# Reshaping a nanobody against a Vibrio acyl-CoA synthetase

The target is an acyl-CoA synthetase from Vibrio, possibly just one domain of it. The binder is a 118-residue nanobody, numbered sequentially along its chain, as is the target.

Target: MNKLSTIFLTSVLSIVSTQALAHPLERLIEKNTTLYTESTESKESAYEEAMSMLTELKASSSIELKQQLDVYAINLVHKSISLDEGTYITAQEYMNEEGELLYKGVLNVAYQYLQLESNR

Starting design: QVQLVESGGGLVQPGGSLRLSCVDSRSILGKYAQNWYRQAPGKERELVAALITETYTKYADSVKGRFTISRDNAKNTVYLQMRDLKPEDTAVYYCNLYSPIRREYGPWGQGTQVTVSS

The starting design sits mainly against a helical, glutamate-rich surface. In CDR1, Lys31 forms a salt bridge with target Glu64 and lies against Glu56 and Ala59, while Tyr32 rests on target Glu56. In CDR2, Ile52, Thr53, Tyr56 and Lys58 cover target Glu48, Met51 and Ser52.

In CDR3, Ser99 hydrogen-bonds to target Glu56, and Pro100 and Ile101 meet the patch around target Met53. Arg103 reaches the target's Glu38 with a salt bridge and its Tyr36 backbone with a hydrogen bond.

All structures and binding outcomes here come from computation, not measurement. Each round mutates the reference, the best design so far, and mutations always refer to the binder.

## Round 1: Y56D + Y98L

Problem: Tyr56 hydrogen-bonds to target Glu48 and packs against Glu48 and Met51. Tyr98 only grazes the target. In what direction, if any, would Y56D + Y98L move predicted binding?

Solution: Steeply downward, and no reliable pose emerges. Aspartate removes the ring and would put negative charge beside target Glu48, a plausible cause, though Y98L may contribute.

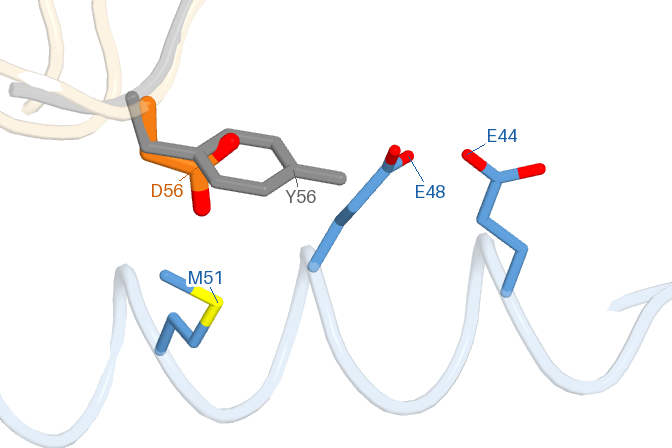
Y56D is overlaid on the earlier pose near target Glu44, Glu48 and Met51, with old side chains gray, new ones orange and target residues blue throughout the close-ups. The close-ups each come from a single predicted structure, whose polar contacts are dashed; only those that persist from model to model count as bonds in the text.

## Round 2: Y56N + S99L + P100Y

Problem: Besides Tyr56, this round replaces Ser99, which bonds to target Glu56, and Pro100, which lies on target Glu49, Ser52 and Met53. Does the variant hold on more tightly?

Solution: Seemingly not; its predicted grip loosens greatly, leaving no dependable pose. Losing an aromatic ring, a hydroxyl and a rigid proline together may disrupt both CDR2 and CDR3.

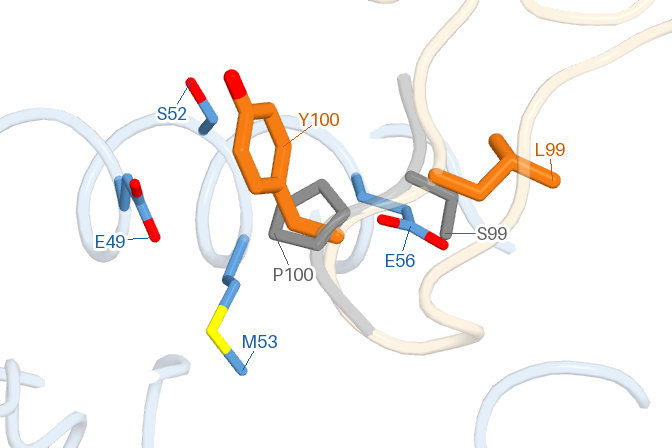
P100Y and S99L appear with target Glu49, Ser52, Met53 and Glu56.

## Round 3: K31Y + Y98M

Problem: Lys31 pairs with target Glu64, while Tyr98 skims target Glu38, Glu49 and Ser52. After K31Y + Y98M, does the binder bind more or less avidly?

Solution: Less avidly, the prediction suggests. Tyr31 lies against target Thr55, Glu56 and Ala59, Met98 makes no stable contact, and the pose shifts. Binder Thr53 and Thr55 gain hydrogen bonds to target Glu48, but these apparently cannot offset the lost salt bridge and lost packing by Tyr32 and Ile52.

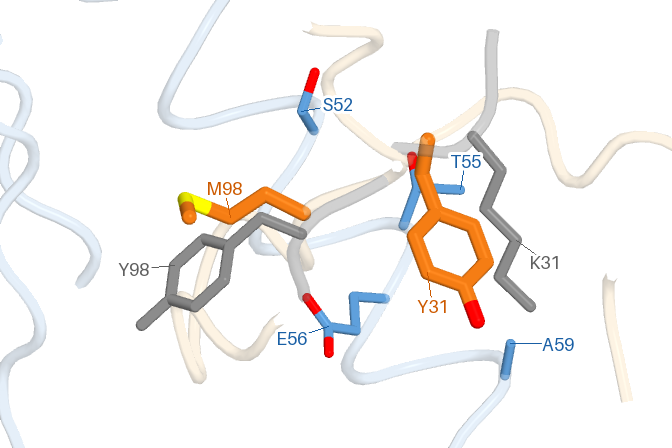
K31Y and Y98M are shown near target Ser52, Thr55, Glu56 and Ala59, with the old binder overlaid on the new pose.

## Round 4: Y56R + S99T

Problem: Tyr56 and Ser99 hydrogen-bond to target Glu48 and Glu56, respectively. Following Y56R + S99T, how does the binder compare with the reference?

Solution: It is predicted to bind far worse, and cannot be placed reliably. Arginine might seem suited to an acidic surface, but charge may be a poor substitute for a flat ring. Threonine's added methyl group could also interfere.

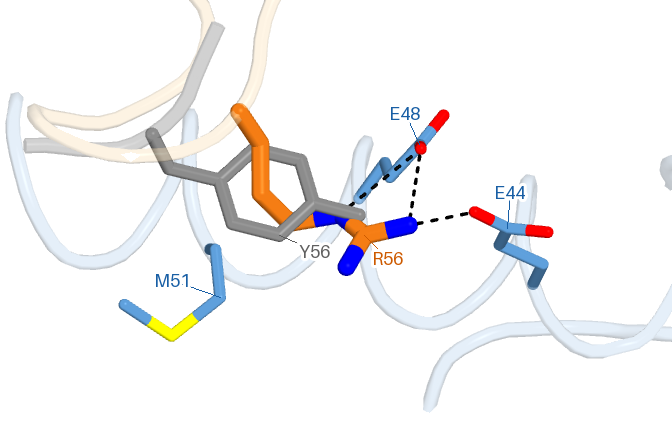
Y56R is drawn with target Glu44, Glu48 and Met51.

## Round 5: I28N + I52V + Y56F

Problem: Ile28 has no lasting target contact, Ile52 packs against target Glu48 and Ser52, and Tyr56 bonds to target Glu48. Is I28N + I52V + Y56F harmful or helpful to the complex?

Solution: Helpful in the model, and this variant becomes the reference. Phe56 lies along target Glu44, Ser45 and Glu48. Val52 meets target Glu49 and makes a backbone hydrogen bond with Ser52, while Lys58 switches its salt bridge from target Glu48 to Glu49. Asn28 stays off the interface. Trimming two side chains may let CDR2 settle better, though no single mutation can be credited.

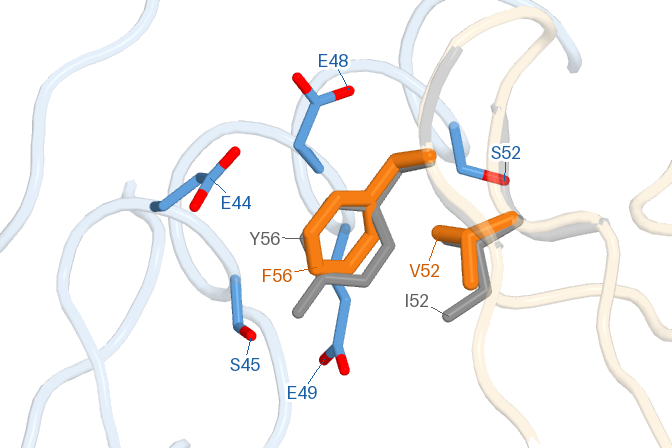
I52V and Y56F are shown by target Glu44, Ser45, Glu48, Glu49 and Ser52, with the old binder overlaid on the new pose.

## Round 6: K31R + T53S

Problem: Lys31 contacts target Glu56, Ala59 and Glu64. Thr53 now hydrogen-bonds to target Glu48 and nestles against Met51 and Ser52. Which way, if any, would K31R + T53S move predicted binding?

Solution: Sharply downward. Arg31 keeps the salt bridge but leaves target Glu56, and Ser53 merely brushes target Thr55. Both swaps are conservative, yet threonine's methyl group may be what seats its hydroxyl against the helix.

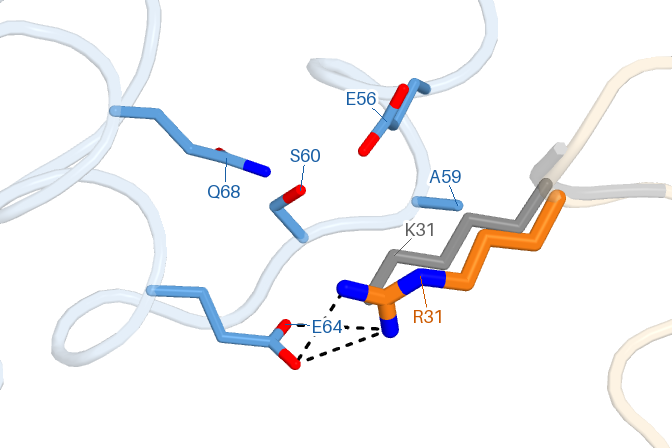
K31R appears among target Glu56, Ala59, Ser60, Glu64 and Gln68.

## Round 7: Y32N + P100S + I101V

Problem: Tyr32 rests on target Glu56, Pro100 on target Ser52 and Met53, and Ile101 on target Leu35, Met53, Glu56, Leu57 and Gln68. Does this variant grip more tightly?

Solution: Seemingly not; its modelled hold is much weaker. Asn32 hardly reaches the target. Ser100 and Val101 keep most of the packing and add hydrogen bonds, including backbone bonds to target Glu56. Losing the tyrosine ring or proline's rigidity may outweigh those gains.

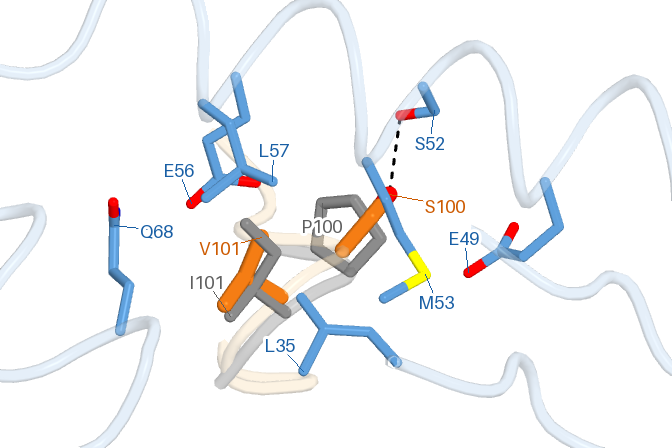
I101V and P100S are drawn with target Leu35, Glu49, Ser52, Met53, Glu56, Leu57 and Gln68.

## Round 8: Y32H + R102N

Problem: Tyr32 leans on target Glu56, and Arg102 just grazes target Gln67. After Y32H + R102N, is binding more or less avid?

Solution: Much less avid, by prediction. His32 packs against and hydrogen-bonds to target Glu56, which Asn102 skims and Lys31 no longer packs against. The contacts do not explain so large a drop, although losing a positive charge near an acidic surface may matter.

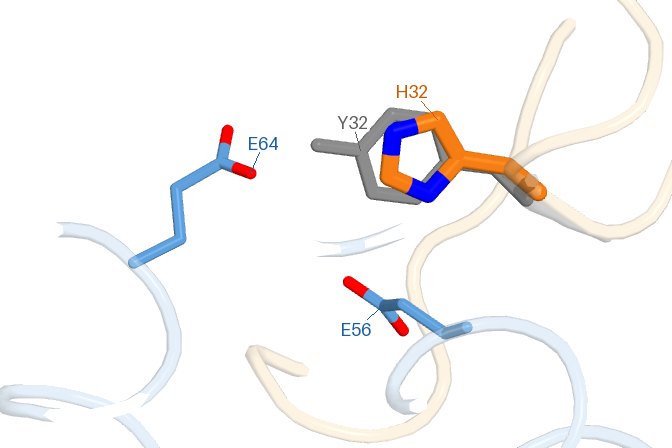
Y32H is shown with target Glu56 and Glu64.

## Round 9: L29S + T57A

Problem: Neither Leu29 in CDR1 nor Thr57 in CDR2 touches the target consistently. Following L29S + T57A, how does binding compare with the reference?

Solution: It is predicted to be better, so both mutations carry forward. Ser29 and Ala57 also make no stable contact, leaving the gain unexplained by the interface. Smaller side chains might help their loops adopt a suitable shape.

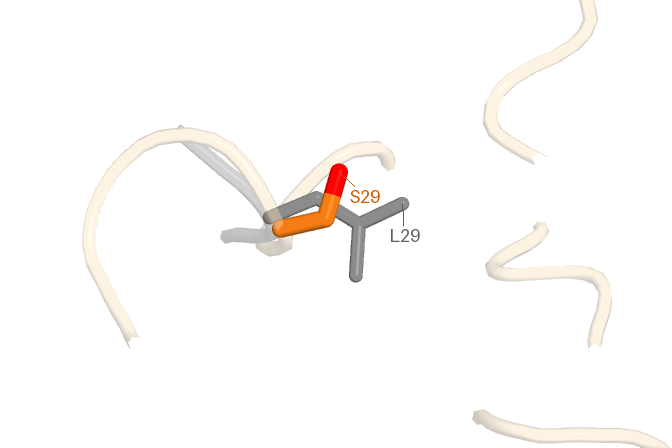
L29S is shown with no target residue near enough to draw.

## Round 10: Y32L + T53I + S99T

Problem: Tyr32 and Ser99 both meet target Glu56, and Thr53 bonds to target Glu48. Is Y32L + T53I + S99T harmful or helpful?

Solution: Very harmful in the model. Leu32 loses contact, Ile53 keeps only target Met51, and Thr99 rests on target Glu56 without a hydrogen bond. Arg102 gains a salt bridge to target Glu64, but that apparently cannot repay two lost bonds to glutamates and the reduced packing.

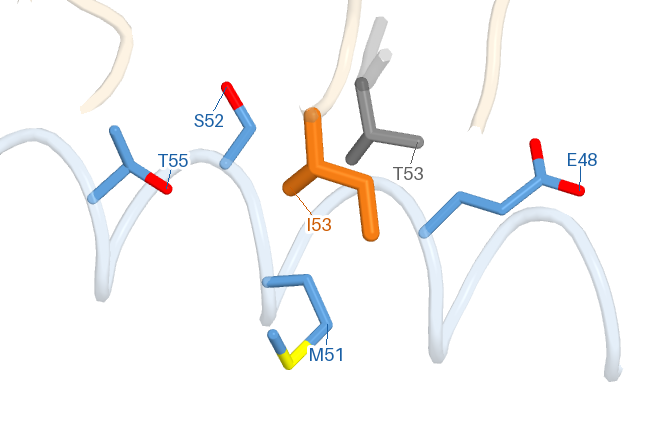
T53I appears with target Glu48, Met51, Ser52 and Thr55.

## Round 11: V52L + P100V

Problem: Val52 packs against target Glu48 and Glu49, and Pro100 against target Ser52 and Met53. In what direction would V52L + P100V move predicted binding?

Solution: Downward. Leu52 retains only the backbone hydrogen bond with target Ser52. Val100 keeps target Met53 and gains a backbone bond to Glu56, but leaves Ser52. Both replacements are hydrophobic, so shape is the likelier issue.

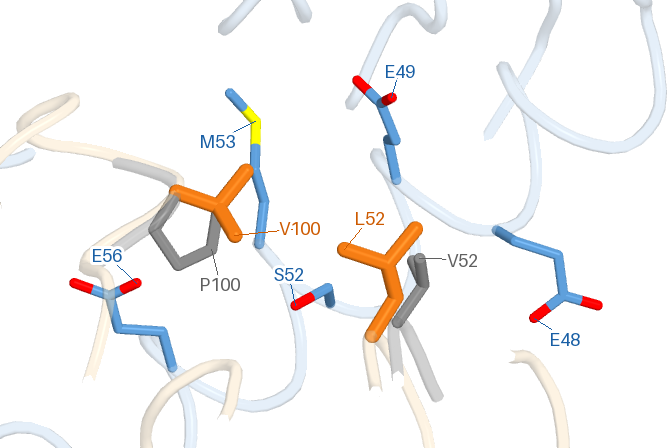
P100V and V52L are drawn with target Glu48, Glu49, Ser52, Met53 and Glu56.

## Round 12: G30N + F56L + S99T

Problem: Gly30 brushes target Thr55, Phe56 covers target Glu44, Ser45 and Glu48, and Ser99 bonds to target Glu56. Does this variant hold on more tightly?

Solution: Seemingly not; its predicted grip slackens considerably. Leu56 loses steady contact, Asn30 and Thr99 only graze the target, and Val52 trades target Glu49 for Met51. Leucine may lack the reach and flat face of phenylalanine, though the missing Ser99 bond could count too.

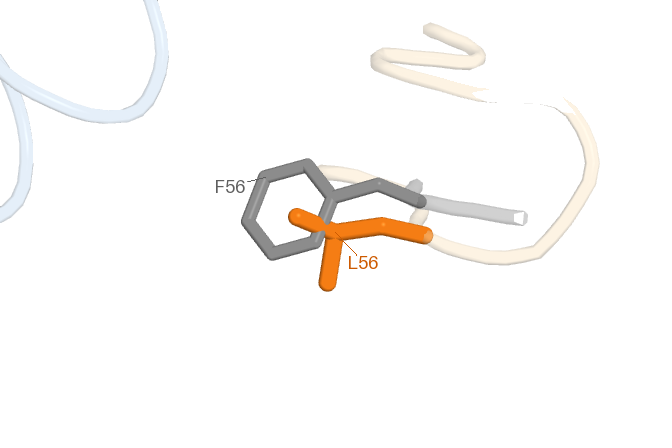
F56L is shown with the old binder overlaid on the new pose and no target residue within drawing range.

## Round 13: Y32R + F56M + S99T

Problem: Tyr32 and Ser99 contact target Glu56, while Phe56 lies over target Glu44, Ser45 and Glu48. After Y32R + F56M + S99T, does the binder bind more or less avidly?

Solution: Less avidly, according to the model. Arg32 forms a salt bridge with target Glu64, but Lys31 loses its own, so the pairing simply changes hands. Met56 scarcely touches target Glu48, and Thr99 again lacks serine's hydrogen bond. Both losses probably contribute.

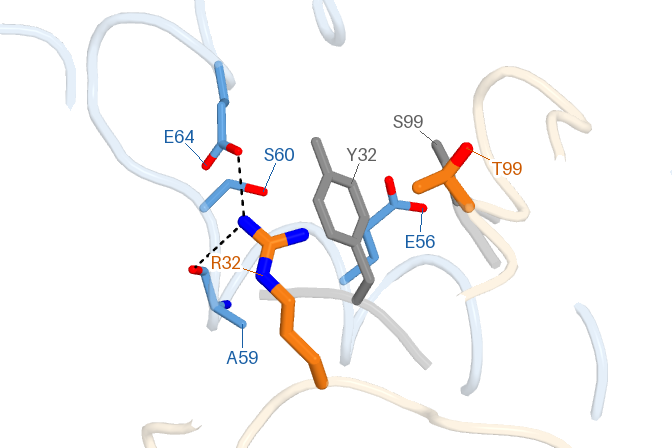
Y32R and S99T appear near target Glu56, Ala59, Ser60 and Glu64, with the old binder overlaid on the new pose.

## Round 14: V52S + T53S + F56Y

Problem: Val52, Thr53 and Phe56 together surround target Glu48. Following V52S + T53S + F56Y, how does the binder compare with the reference?

Solution: It is expected to bind far worse. Binder Ser52 touches only target Ser52, Ser53 makes the same glancing contact as in round 6, and Tyr56 returns to target Glu48 and Met51. Since the starting design accommodates Tyr56, the two serines are the stronger suspects.

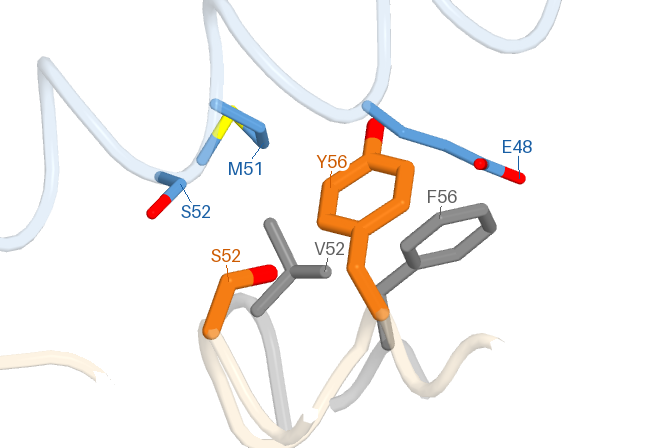
V52S and F56Y are shown by target Glu48, Met51 and Ser52, with the old binder overlaid on the new pose.

## Round 15: F56W + K58L

Problem: Phe56 lies on target Glu44, Ser45 and Glu48, and Lys58 pairs with target Glu49. Is F56W + K58L harmful or helpful?

Solution: Strongly harmful, as computed. Trp56 meets target Tyr47 and Glu48, and Leu58 meets target Glu44 and Glu48. The salt bridge disappears, as do hydrogen bonds from Val52 and Thr53. The bulkier ring, the lost charge or both may unseat CDR2.

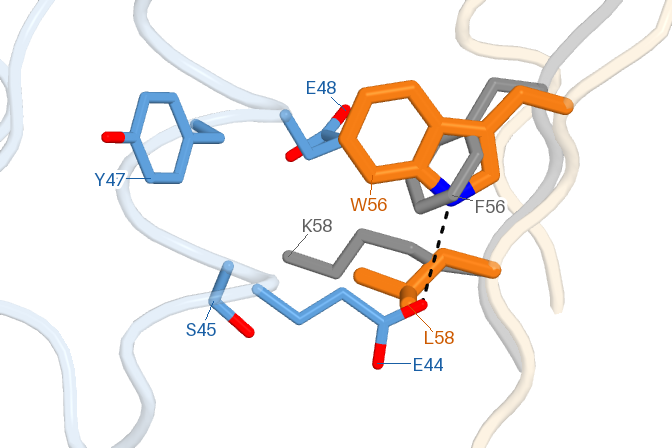
F56W and K58L are drawn near target Glu44, Ser45, Tyr47 and Glu48, with the old binder overlaid on the new pose.

## Round 16: G30H + K31W + P100W

Problem: Gly30 skims target Thr55, Lys31 pairs with target Glu64, and Pro100 sits on target Ser52 and Met53. Which way would G30H + K31W + P100W move predicted binding?

Solution: Far downward. His30 adds no real contact, Trp31 keeps the packing but forfeits the salt bridge, and Trp100 exchanges target Met53 for Glu49. Large rings appear to be poor substitutes for lysine's charge and proline's compact fit.

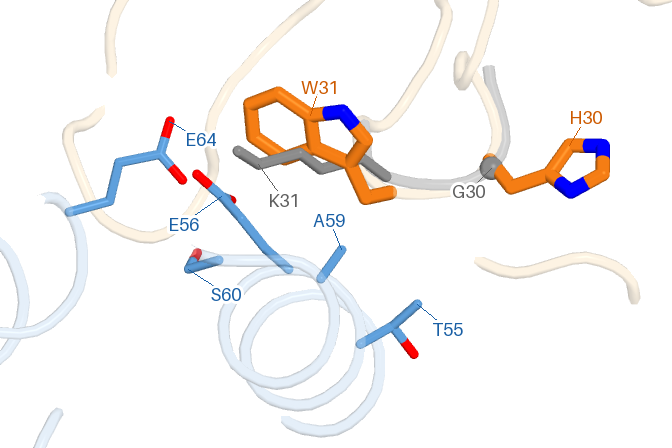
K31W and G30H appear with target Thr55, Glu56, Ala59, Ser60 and Glu64.

## Round 17: A33V + I101V + Y105D

Problem: Ala33 and Tyr105 have no stable target contact. Ile101 packs against target Met53, Glu56, Leu57 and Gln68, with a backbone hydrogen bond to Glu56. Does this variant hold on more tightly?

Solution: Seemingly yes, by prediction, and it becomes the reference. Val101 preserves those contacts, Val33 brushes target Ser52, and Asp105 stays clear, while Val52 loses its backbone bond. These contacts do not account for the gain. Valine's acceptance at 101 does suggest that round 7 suffered mainly from its other mutations.

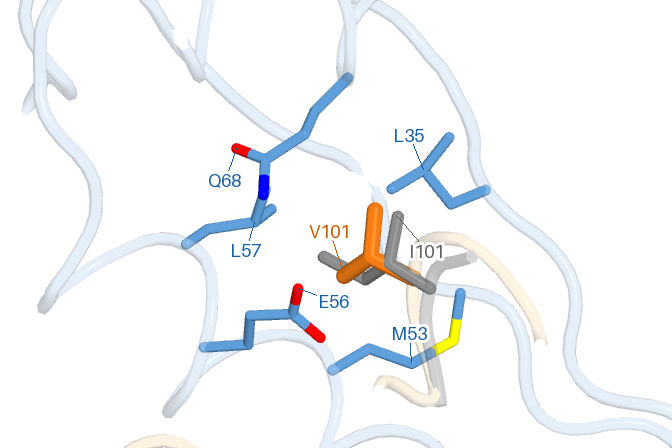
I101V is shown with target Leu35, Met53, Glu56, Leu57 and Gln68.

## Round 18: K31E + T55N + R102K

Problem: Lys31 pairs with target Glu64, binder Thr55 grazes target Glu48, and Arg102 has no steady partner. After K31E + T55N + R102K, is binding more or less avid?

Solution: Much less avid in the prediction, with no trustworthy pose. Glu31 would place negative charge near target Glu56 and Glu64. Repulsion is the likeliest explanation, although the other mutations are not tested alone.

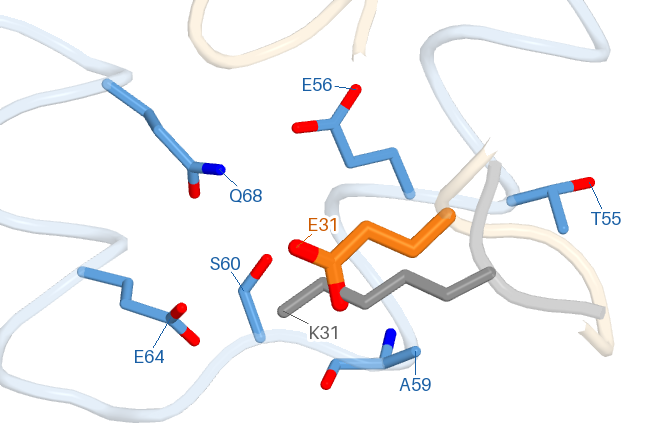
K31E is overlaid on the earlier pose near target Thr55, Glu56, Ala59, Ser60, Glu64 and Gln68.

## The final design and what the target wants

The best design comes from round 17 and carries I28N + L29S + A33V + I52V + Y56F + T57A + I101V + Y105D. It is predicted to bind far better than the start, with a confidently modelled interface.

Final design: QVQLVESGGGLVQPGGSLRLSCVDSRSNSGKYVQNWYRQAPGKERELVAALVTETFAKYADSVKGRFTISRDNAKNTVYLQMRDLKPEDTAVYYCNLYSPVRREDGPWGQGTQVTVSS

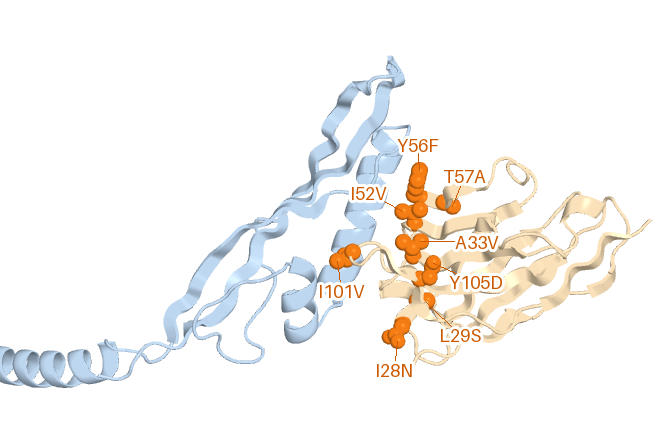
The final complex shows the target in pale blue, the binder in pale orange and side chains that differ from the start as orange spheres.

The predictions favor well-placed positive charges: Lys31 for target Glu64, Lys58 for Glu49 and Arg103 for Glu38, though Arg103 is never varied. They favor Thr53 and Ser99 as small hydrogen-bond donors to target Glu48 and Glu56. For packing, they favor Tyr32 on target Glu56, compact Val52 by Glu48 and Glu49, and the Phe56 ring along Glu44, Ser45 and Glu48. Over target Met53, they favor Pro100 followed by valine or isoleucine at 101.

Designs fare worse in the predictions when they replace Lys31, Tyr32, Thr53, Ser99 or Pro100, even conservatively, or put a nonaromatic residue or tryptophan at 56. Acidic side chains facing the target's glutamates look especially risky. Because every round combines mutations, these preferences remain inferences, but the predicted gains all come from preserving the main interactions while trimming side chains or changing residues beside the interface.